Designing a minibinder against KaiB

How can a small protein grip a surface that is both greasy and charged? This site on KaiB, a circadian clock protein from Pseudomonadota, combines hydrophobic side chains and exposed loop backbone with arginines on neighbouring helices. A binder has to cover the nonpolar parts while leaving the polar groups with partners or water.

Target sequence: MTSDAAVPIPDPGRYKLCLFVTGSTPRSARAIENMQKICDENLHGRYDLEIIDVYENPEATRDLQIIATPTLVKILPEPLRRIIGDLSDKERVLAGLNLAPVGAAHNRSK

Starting binder, 70 residues: GYEYEEIVDDDFVILIIYSEKGKLLASLAYWFDDDEVEIMIYDKVELSLEAFEEGVRRFKELYEKRKAAR

Computed backbone of the complex, before any changes:
């Protein structure tokens, strides 16, 4: 079986994450805090987390079809996953990042 | 007319509104812990009053159904 090195990835094993928020609401603040704790406890520096305010980036919000805030989007590794909420349910978030064997995700076919 | 999609969760309900061609126009989210309605609008949306009333009616039904199940 051939090596996966045939398709080089600049930083394999890193998570690319976007957290969409609306302004400085308490719900947004909870989501940021919760996500930072999850990343620190479970990803061990192997992540890039971007906080995106939907008012400041409406094109990204539309392109990723963000329908409520906060919403966490895992861009990488594939497949793309969305988790809506303030991310207080750590096990649900970890499942969405594929760190636990759970198939639940907010990925809709349309 | 417009197309609607509903998302129900323990913490929120969302009504998503699409154009007849499937374009995402708006979403209405109710957050139970915050007692707050969040509205997102992606493009200019022109609605008849009747269409607006229908959207609100659907959203209220979604909220009431989830509230009763909590």
């Amino acid at each position: 079986m051939t090596s996966d090195a045939a398709v080089p990835i600049p930083d394999p094993g890193r998570y690319k994450l976007c957290l969409f928020v609306t302004g400085s609401t308490p719900r947004s603040a909870r989501a940021i805090e919760n996500m930072q704790k999850i990343c620190d406890e479970n990803l061990h520096g192997r992540y890039d987390l971007e906080i995106i305010d939907v008012y400041e980036n409406p094109e990204a919000t539309r392109d990723l079809q963000i329908i409520a805030t906060p919403t966490l989007v895992k861009i990488l590794p594939e497949p793309l996953r969305r988790i809506i909420g303030d991310l207080s349910d750590k096990e649900r978030v970890l499942a969405g990042l594929n760190l636990a064997p759970v198939g639940a995700a907010h990925n809709r076919s349309k | 007319g417009y197309e609607y999609e509903e998302i129900v969760d323990d913490d929120f309900v969302i009504l998503i509104i699409y154009s007849e061609k499937g374009k995402l126009l708006a979403s209405l989210a109710y957050w139970f812990d915050d007692d707050e309605v969040e509205i997102m609008i992606y493009d200019k949306v022109e609605l008849s009053l009747e269409a607006f009333e229908e959207g609100v009616r659907r959203f209220k039904e979604l909220y009431e159904k989830r509230k009763a199940a909590r």

Nothing here was measured: all structures and outcomes are computed. Each mutant is made from the current lead, initially the starting binder, and compared with it. Swaps always refer to the binder.

1. What does F12N/W31E do, placing polar side chains on the second and third strands? Prediction: The mutant comes out far behind, and the lead stays. In the starting binder, Phe12 rests on target Ile84, while Trp31 spreads across target Arg27, Thr69, Pro70, Ile84 and Gly85. The mutant cannot be placed reliably. Stripping both aromatic rings from this patch is a likely cause, though their shares cannot be separated.

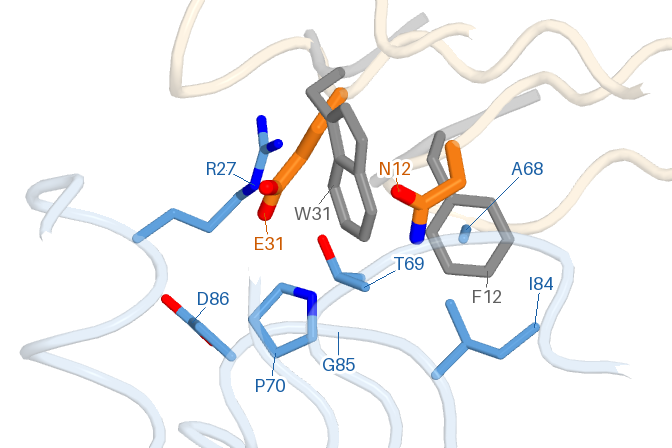
W31E and F12N near target Arg27, Pro70 and Ile84, with old side chains gray, new ones orange and target residues blue. These views use one predicted model apiece and draw its polar contacts as dashes; a bond that most other predictions lack is treated as absent in the text.

2. How does F12D/E38P, on the second and fourth strands, compare? Prediction: It is a far poorer predicted binder, with no dependable pose, and is dropped. Binder Glu38 normally forms a salt bridge with target Arg27, lies against Ala68 and hydrogen-bonds to Thr69, including its backbone. Proline cannot supply that polar side chain and tends to disrupt strands, while Asp12 brings charge to the spot facing target Ile84. Either could be responsible.

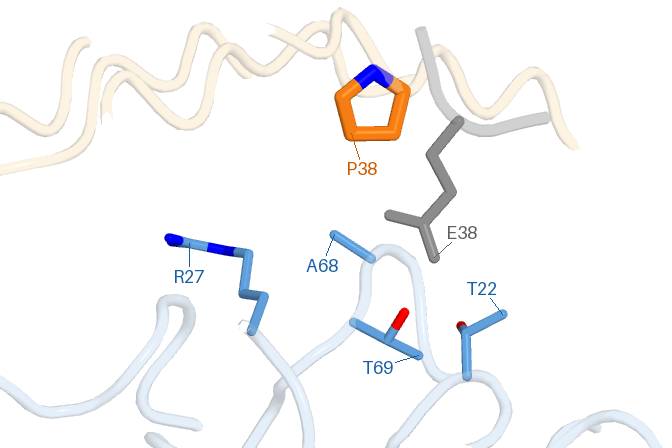
E38P with target Thr22, Arg27, Ala68 and Thr69.

3. What follows from A29R/E36D/Y42T, spanning two strands and a loop? Prediction: This mutant falls far behind the lead and is set aside. Binder Ala29 only grazes target Ala68, Glu36 pairs with target Arg27, and Tyr42 leans on target Arg62 while hydrogen-bonding to the Ile66 backbone. No trustworthy complex emerges after the swaps. A long, charged Arg29 may not fit, but the shorter side chains at 36 and 42 could also matter.

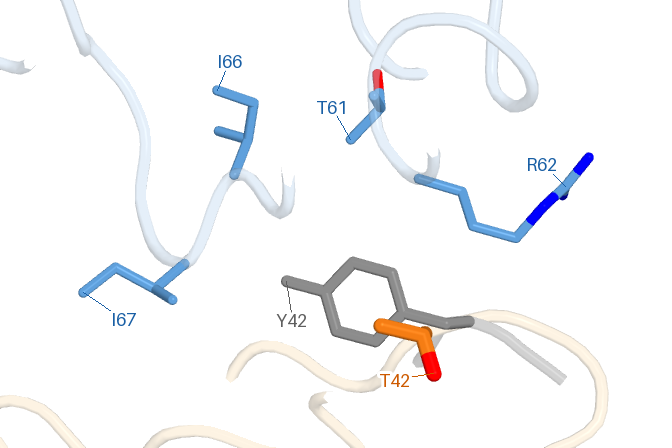
Y42T with target Thr61, Arg62, Ile66 and Ile67.

4. What about D34E, which lengthens a loop acid? Prediction: The two designs come out about level, so Asp34 is retained. Asp34 forms a salt bridge with target Arg27; Glu34 keeps it, nestles against that arginine and also reaches Arg30. The added contacts bring no clear gain, perhaps because exposed salt bridges compete with water.

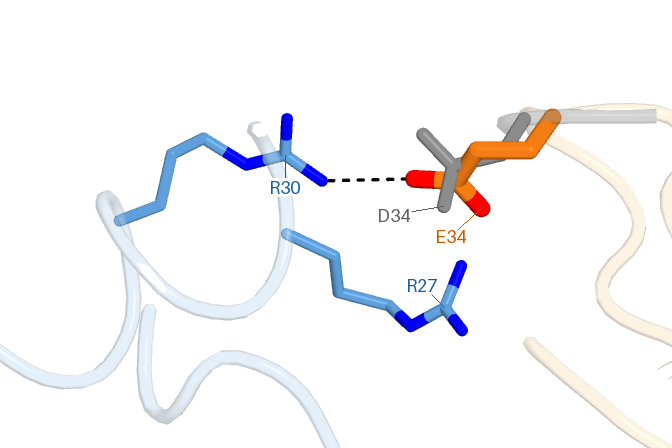
D34E with target Arg27 and Arg30.

5. How does L24Q/W31D fare, with swaps in a loop and the third strand? Prediction: It trails by a wide margin and is discarded. Binder Leu24 had rested against target Gln65, and Trp31 had covered the patch around Pro70 and Ile84. The mutant's position on the target is uncertain. As in mutant 1, an acid replaces the broad indole ring, which points to Trp31 without isolating it.

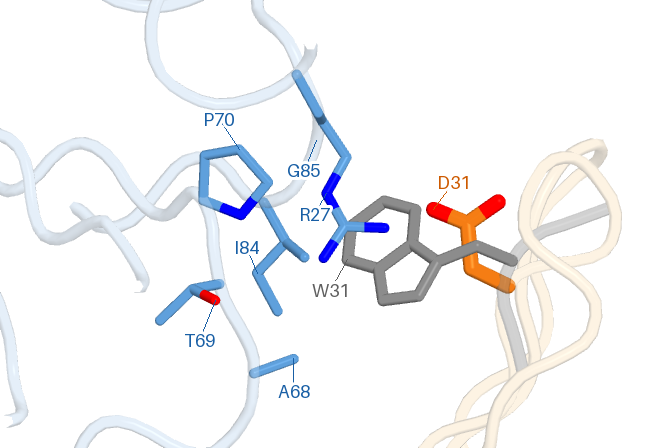
W31D with target Arg27, Thr69, Pro70, Ile84 and Gly85.

6. What happens with I16L/A29L, a leucine on each of two adjacent strands? Prediction: The result is a much poorer predicted binder, and the lead is unchanged. Leu16 meets target Ile67 just as Ile16 does, and Leu29 presses on target Ala68 where alanine only brushes it. These contacts do not explain the loss. Crowding at 29, or losing a strand-friendly branched residue at 16, is possible.

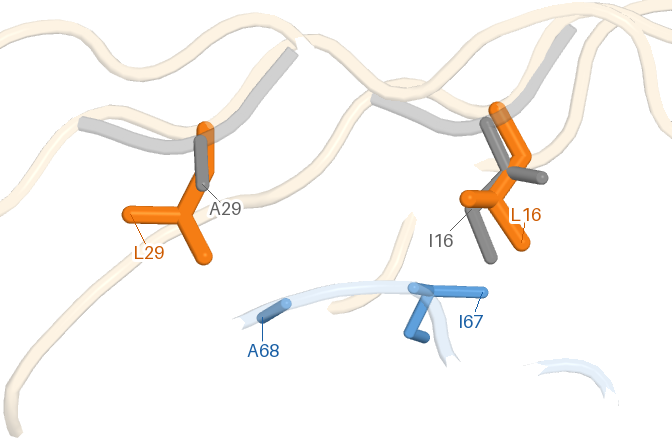
I16L and A29L with target Ile67 and Ala68.

7. What is the effect of Y42R, in the loop after the fourth strand? Prediction: The mutant comes out ahead and becomes the current lead. Arg42 keeps the hydrogen bond to the backbone of target Ile66 but gives up the tyrosine's contact with Arg62. The ring appears dispensable, although the contacts offer no reason for a positive charge to help near a target arginine.

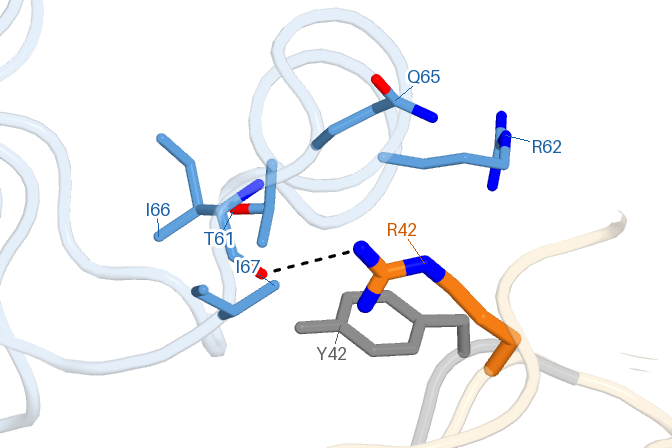
Y42R with target Arg62, Gln65 and Ile66.

8. How does Y30I/W31Y, at neighbouring third-strand positions, perform? Prediction: It lands far behind and is not kept. Neither residue at binder position 30 touches the target consistently. Tyr31 still meets target Arg27 and Gly85 and hydrogen-bonds to the Thr69 backbone, but loses the tryptophan's hold on Pro70 and Ile84. Binder Asp33 replaces Glu36 and Glu38 as partner to target Arg27, and binder Asp34 loses a salt bridge to target Arg30. The smaller ring may cover the patch too thinly, though Y30I could also affect the fold.

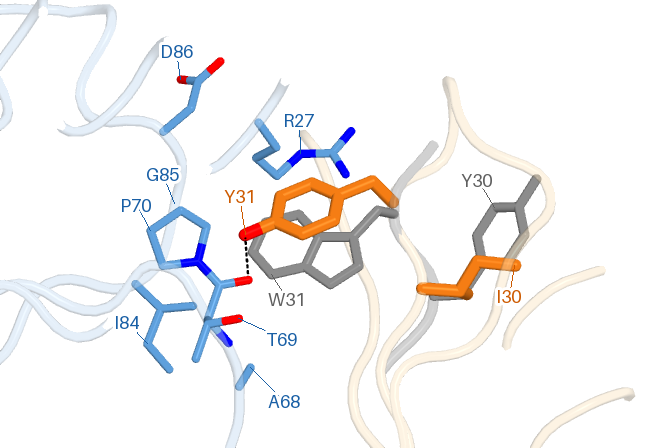
W31Y and Y30I with target Arg27, Thr69, Pro70, Ile84 and Gly85.

9. What comes of I7V, on the first strand? Prediction: There is no real difference, and the lead keeps Ile7. Both side chains merely skim target Ile67, so the missing carbon probably buries little. A salt bridge appears between binder Asp43 and target Arg62, without evident benefit.

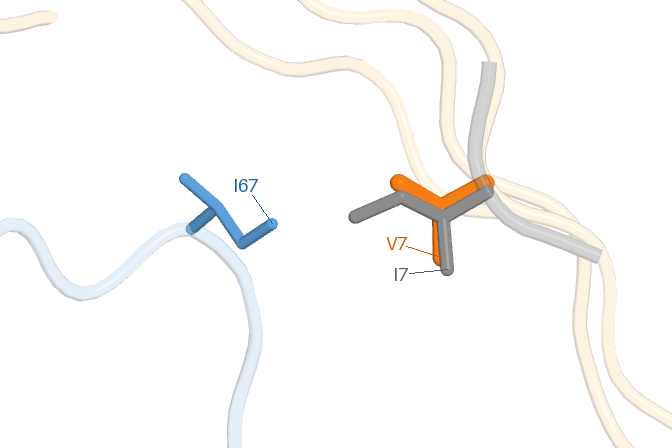
I7V with target Ile67.

10. And I7V/E38Q/R42Y, which changes two strands and restores the loop tyrosine? Prediction: It roughly ties with the lead, which stays in place. Gln38 loses the salt bridge to target Arg27 but preserves the contact with Ala68 and the hydrogen bonds to Thr69. Tyr42 hydrogen-bonds to target Arg62 and Ile66, Val7 remains at the fringe of Ile67, and binder Ile14 slips off target Ile84. Gains and losses may be cancelling.

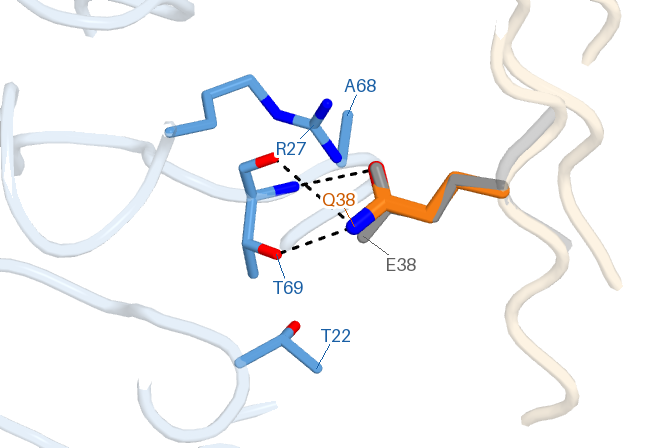
E38Q with target Thr22, Arg27, Ala68 and Thr69.

11. Where does E38Q/K44G, on the fourth strand and the following loop, stand? Prediction: This is a better predicted binder, and both swaps join the lead. Gln38 again holds target Ala68 and Thr69 without the Arg27 salt bridge, suggesting that hydrogen bonding matters more here than charge. Neither Lys44 nor Gly44 makes lasting contact with the target. Glycine might relax the loop, but neither swap is tested alone.

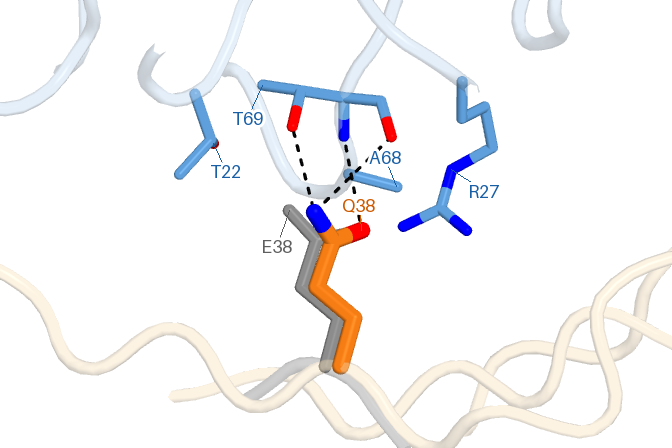
E38Q beside target Arg27, Ala68 and Thr69.

12. What does I16V do on the second strand? Prediction: It finishes about even and is not adopted. Valine maintains the isoleucine's contact with target Ile67, and binder Leu24 gains contact with target Gln65 and Ile67. Either of these branched side chains seems adequate.

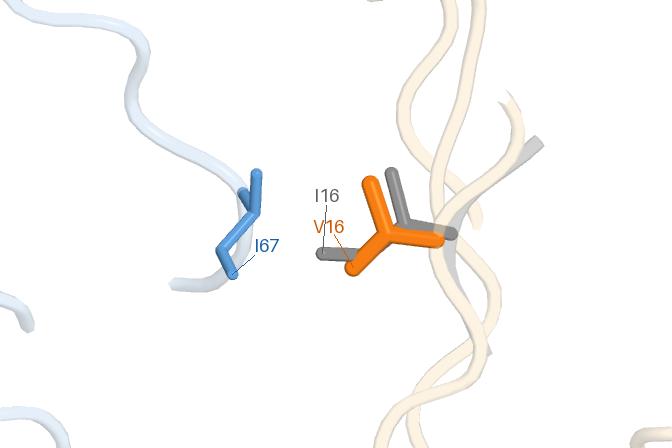
I16V with target Ile67.

13. How do the loop swaps D34W/R42E turn out? Prediction: Together they put the mutant far behind, so neither is kept. Trp34 lies against target Arg27 but forfeits the aspartate's salt bridges to Arg27 and Arg30. In the current lead, Arg42 rests against the like-charged target Arg62; Glu42 only brushes Arg62 and Ile66, forming no salt bridge. New contacts between the binder's first residues and the target's C-terminal tail do not compensate. Losing the acid at 34 is a plausible cause, though not an isolated one.

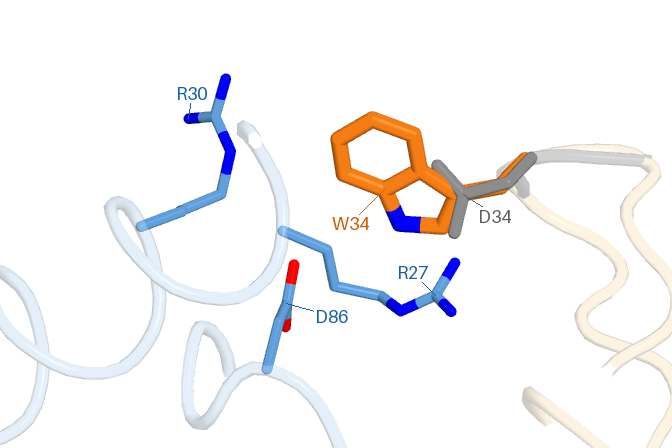
D34W with target Arg27, Arg30 and Asp86, the old binder laid onto the new pose.

14. What results from I7V/I16V/R42M, on two strands and a loop? Prediction: The mutant moves ahead and takes over as lead with all three swaps. Val7 skims target Ile67, Val16 sits against it, and binder Leu24 gains contact with target Gln65 and Ile67. Met42 lightly touches target Ile66 and removes the positive charge beside Arg62. Each valine alone made little difference, so relief of repulsion is a tempting explanation. However, Arg42 earlier beat neutral tyrosine, and the swaps may act jointly.

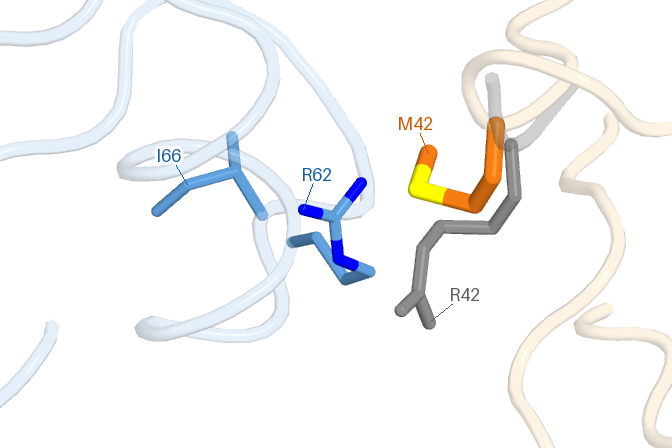
R42M with target Arg62 and Ile66.

15. How does L24F, in the loop before the third strand, compare? Prediction: It is a poorer predicted binder, and Leu24 stays. Leucine touches both target Gln65 and Ile67, whereas phenylalanine keeps only Ile67. Binder Asp43 also loses contact with target Pro58. The rigid ring probably fits this edge less well.

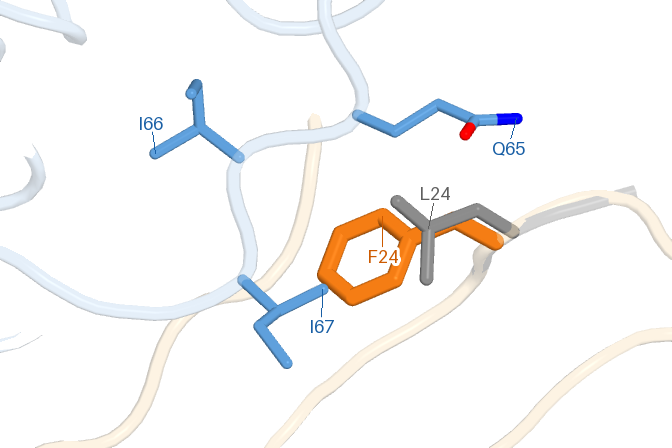
L24F with target Gln65, Ile66 and Ile67.

16. What about W31Y/M40E/S48D, across two strands and a loop? Prediction: The mutant comes out far behind and is left aside. Of the tryptophan's target partners, Tyr31 retains only Arg27. Met40 had nestled among target Val54, Ile66, Ile67 and Ala68, but Glu40 makes no consistent contact, probably because a carboxylate is costly to bury. Position 48 stays clear of the target either way, and binder Asp43 leaves target Pro58. Both hydrophobic losses may contribute.

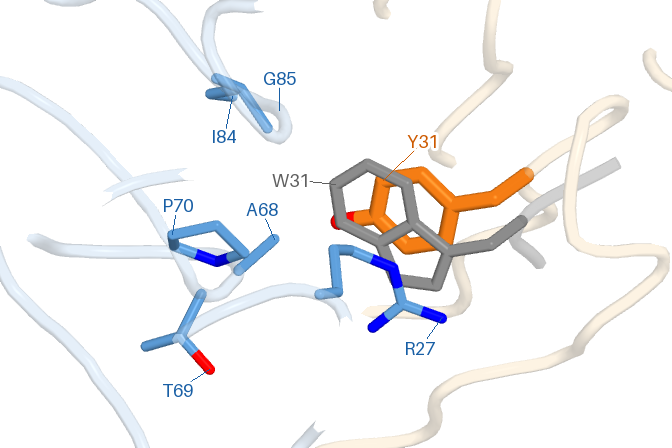
W31Y near target Arg27, Pro70, Ile84 and Gly85.

The best design is mutant 14, which carries I7V/I16V/E38Q/Y42M/K44G relative to the start. It is a far better predicted binder than the starting design, with a confidently modelled interface.

Final sequence: GYEYEEVVDDDFVILVIYSEKGKLLASLAYWFDDDEVQIMIMDGVELSLEAFEEGVRRFKELYEKRKAAR

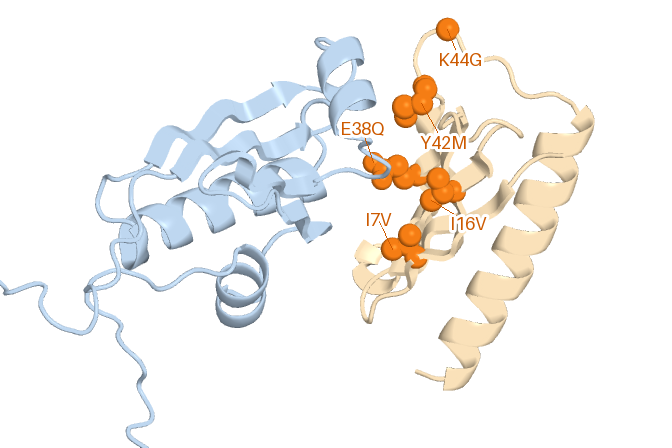
The whole final complex, with the target pale blue, the binder pale orange and side chains that differ from the start as orange spheres.

What does KaiB want from a binder? The predictions favor a hydrophobic sheet face: binder Trp31 over target Pro70 and Ile84, Phe12 and Ile14 against Ile84, and Met40 among Val54, Ile66, Ile67 and Ala68. Target Ile67 is surrounded by binder Ile14, valine or isoleucine at 16, and leucine at 24.

They also favor polar partners for the target's loop, with binder Ser27 bonding to the Ile67 backbone and Gln38 to Thr69. Acids at the rim meet the target's arginines: binder Asp34 with Arg27 and Arg30, Glu36 with Arg27, and Asp9 with Arg92. Binder position 42 accepts several side chains, with methionine in the best design.

The predictions disfavor phenylalanine at binder position 24. Mutants that replace Trp31, make 12 or 40 polar, enlarge Ala29, put proline at 38 or lose the acid at 34 all fall far behind, although each of those changes comes with other swaps.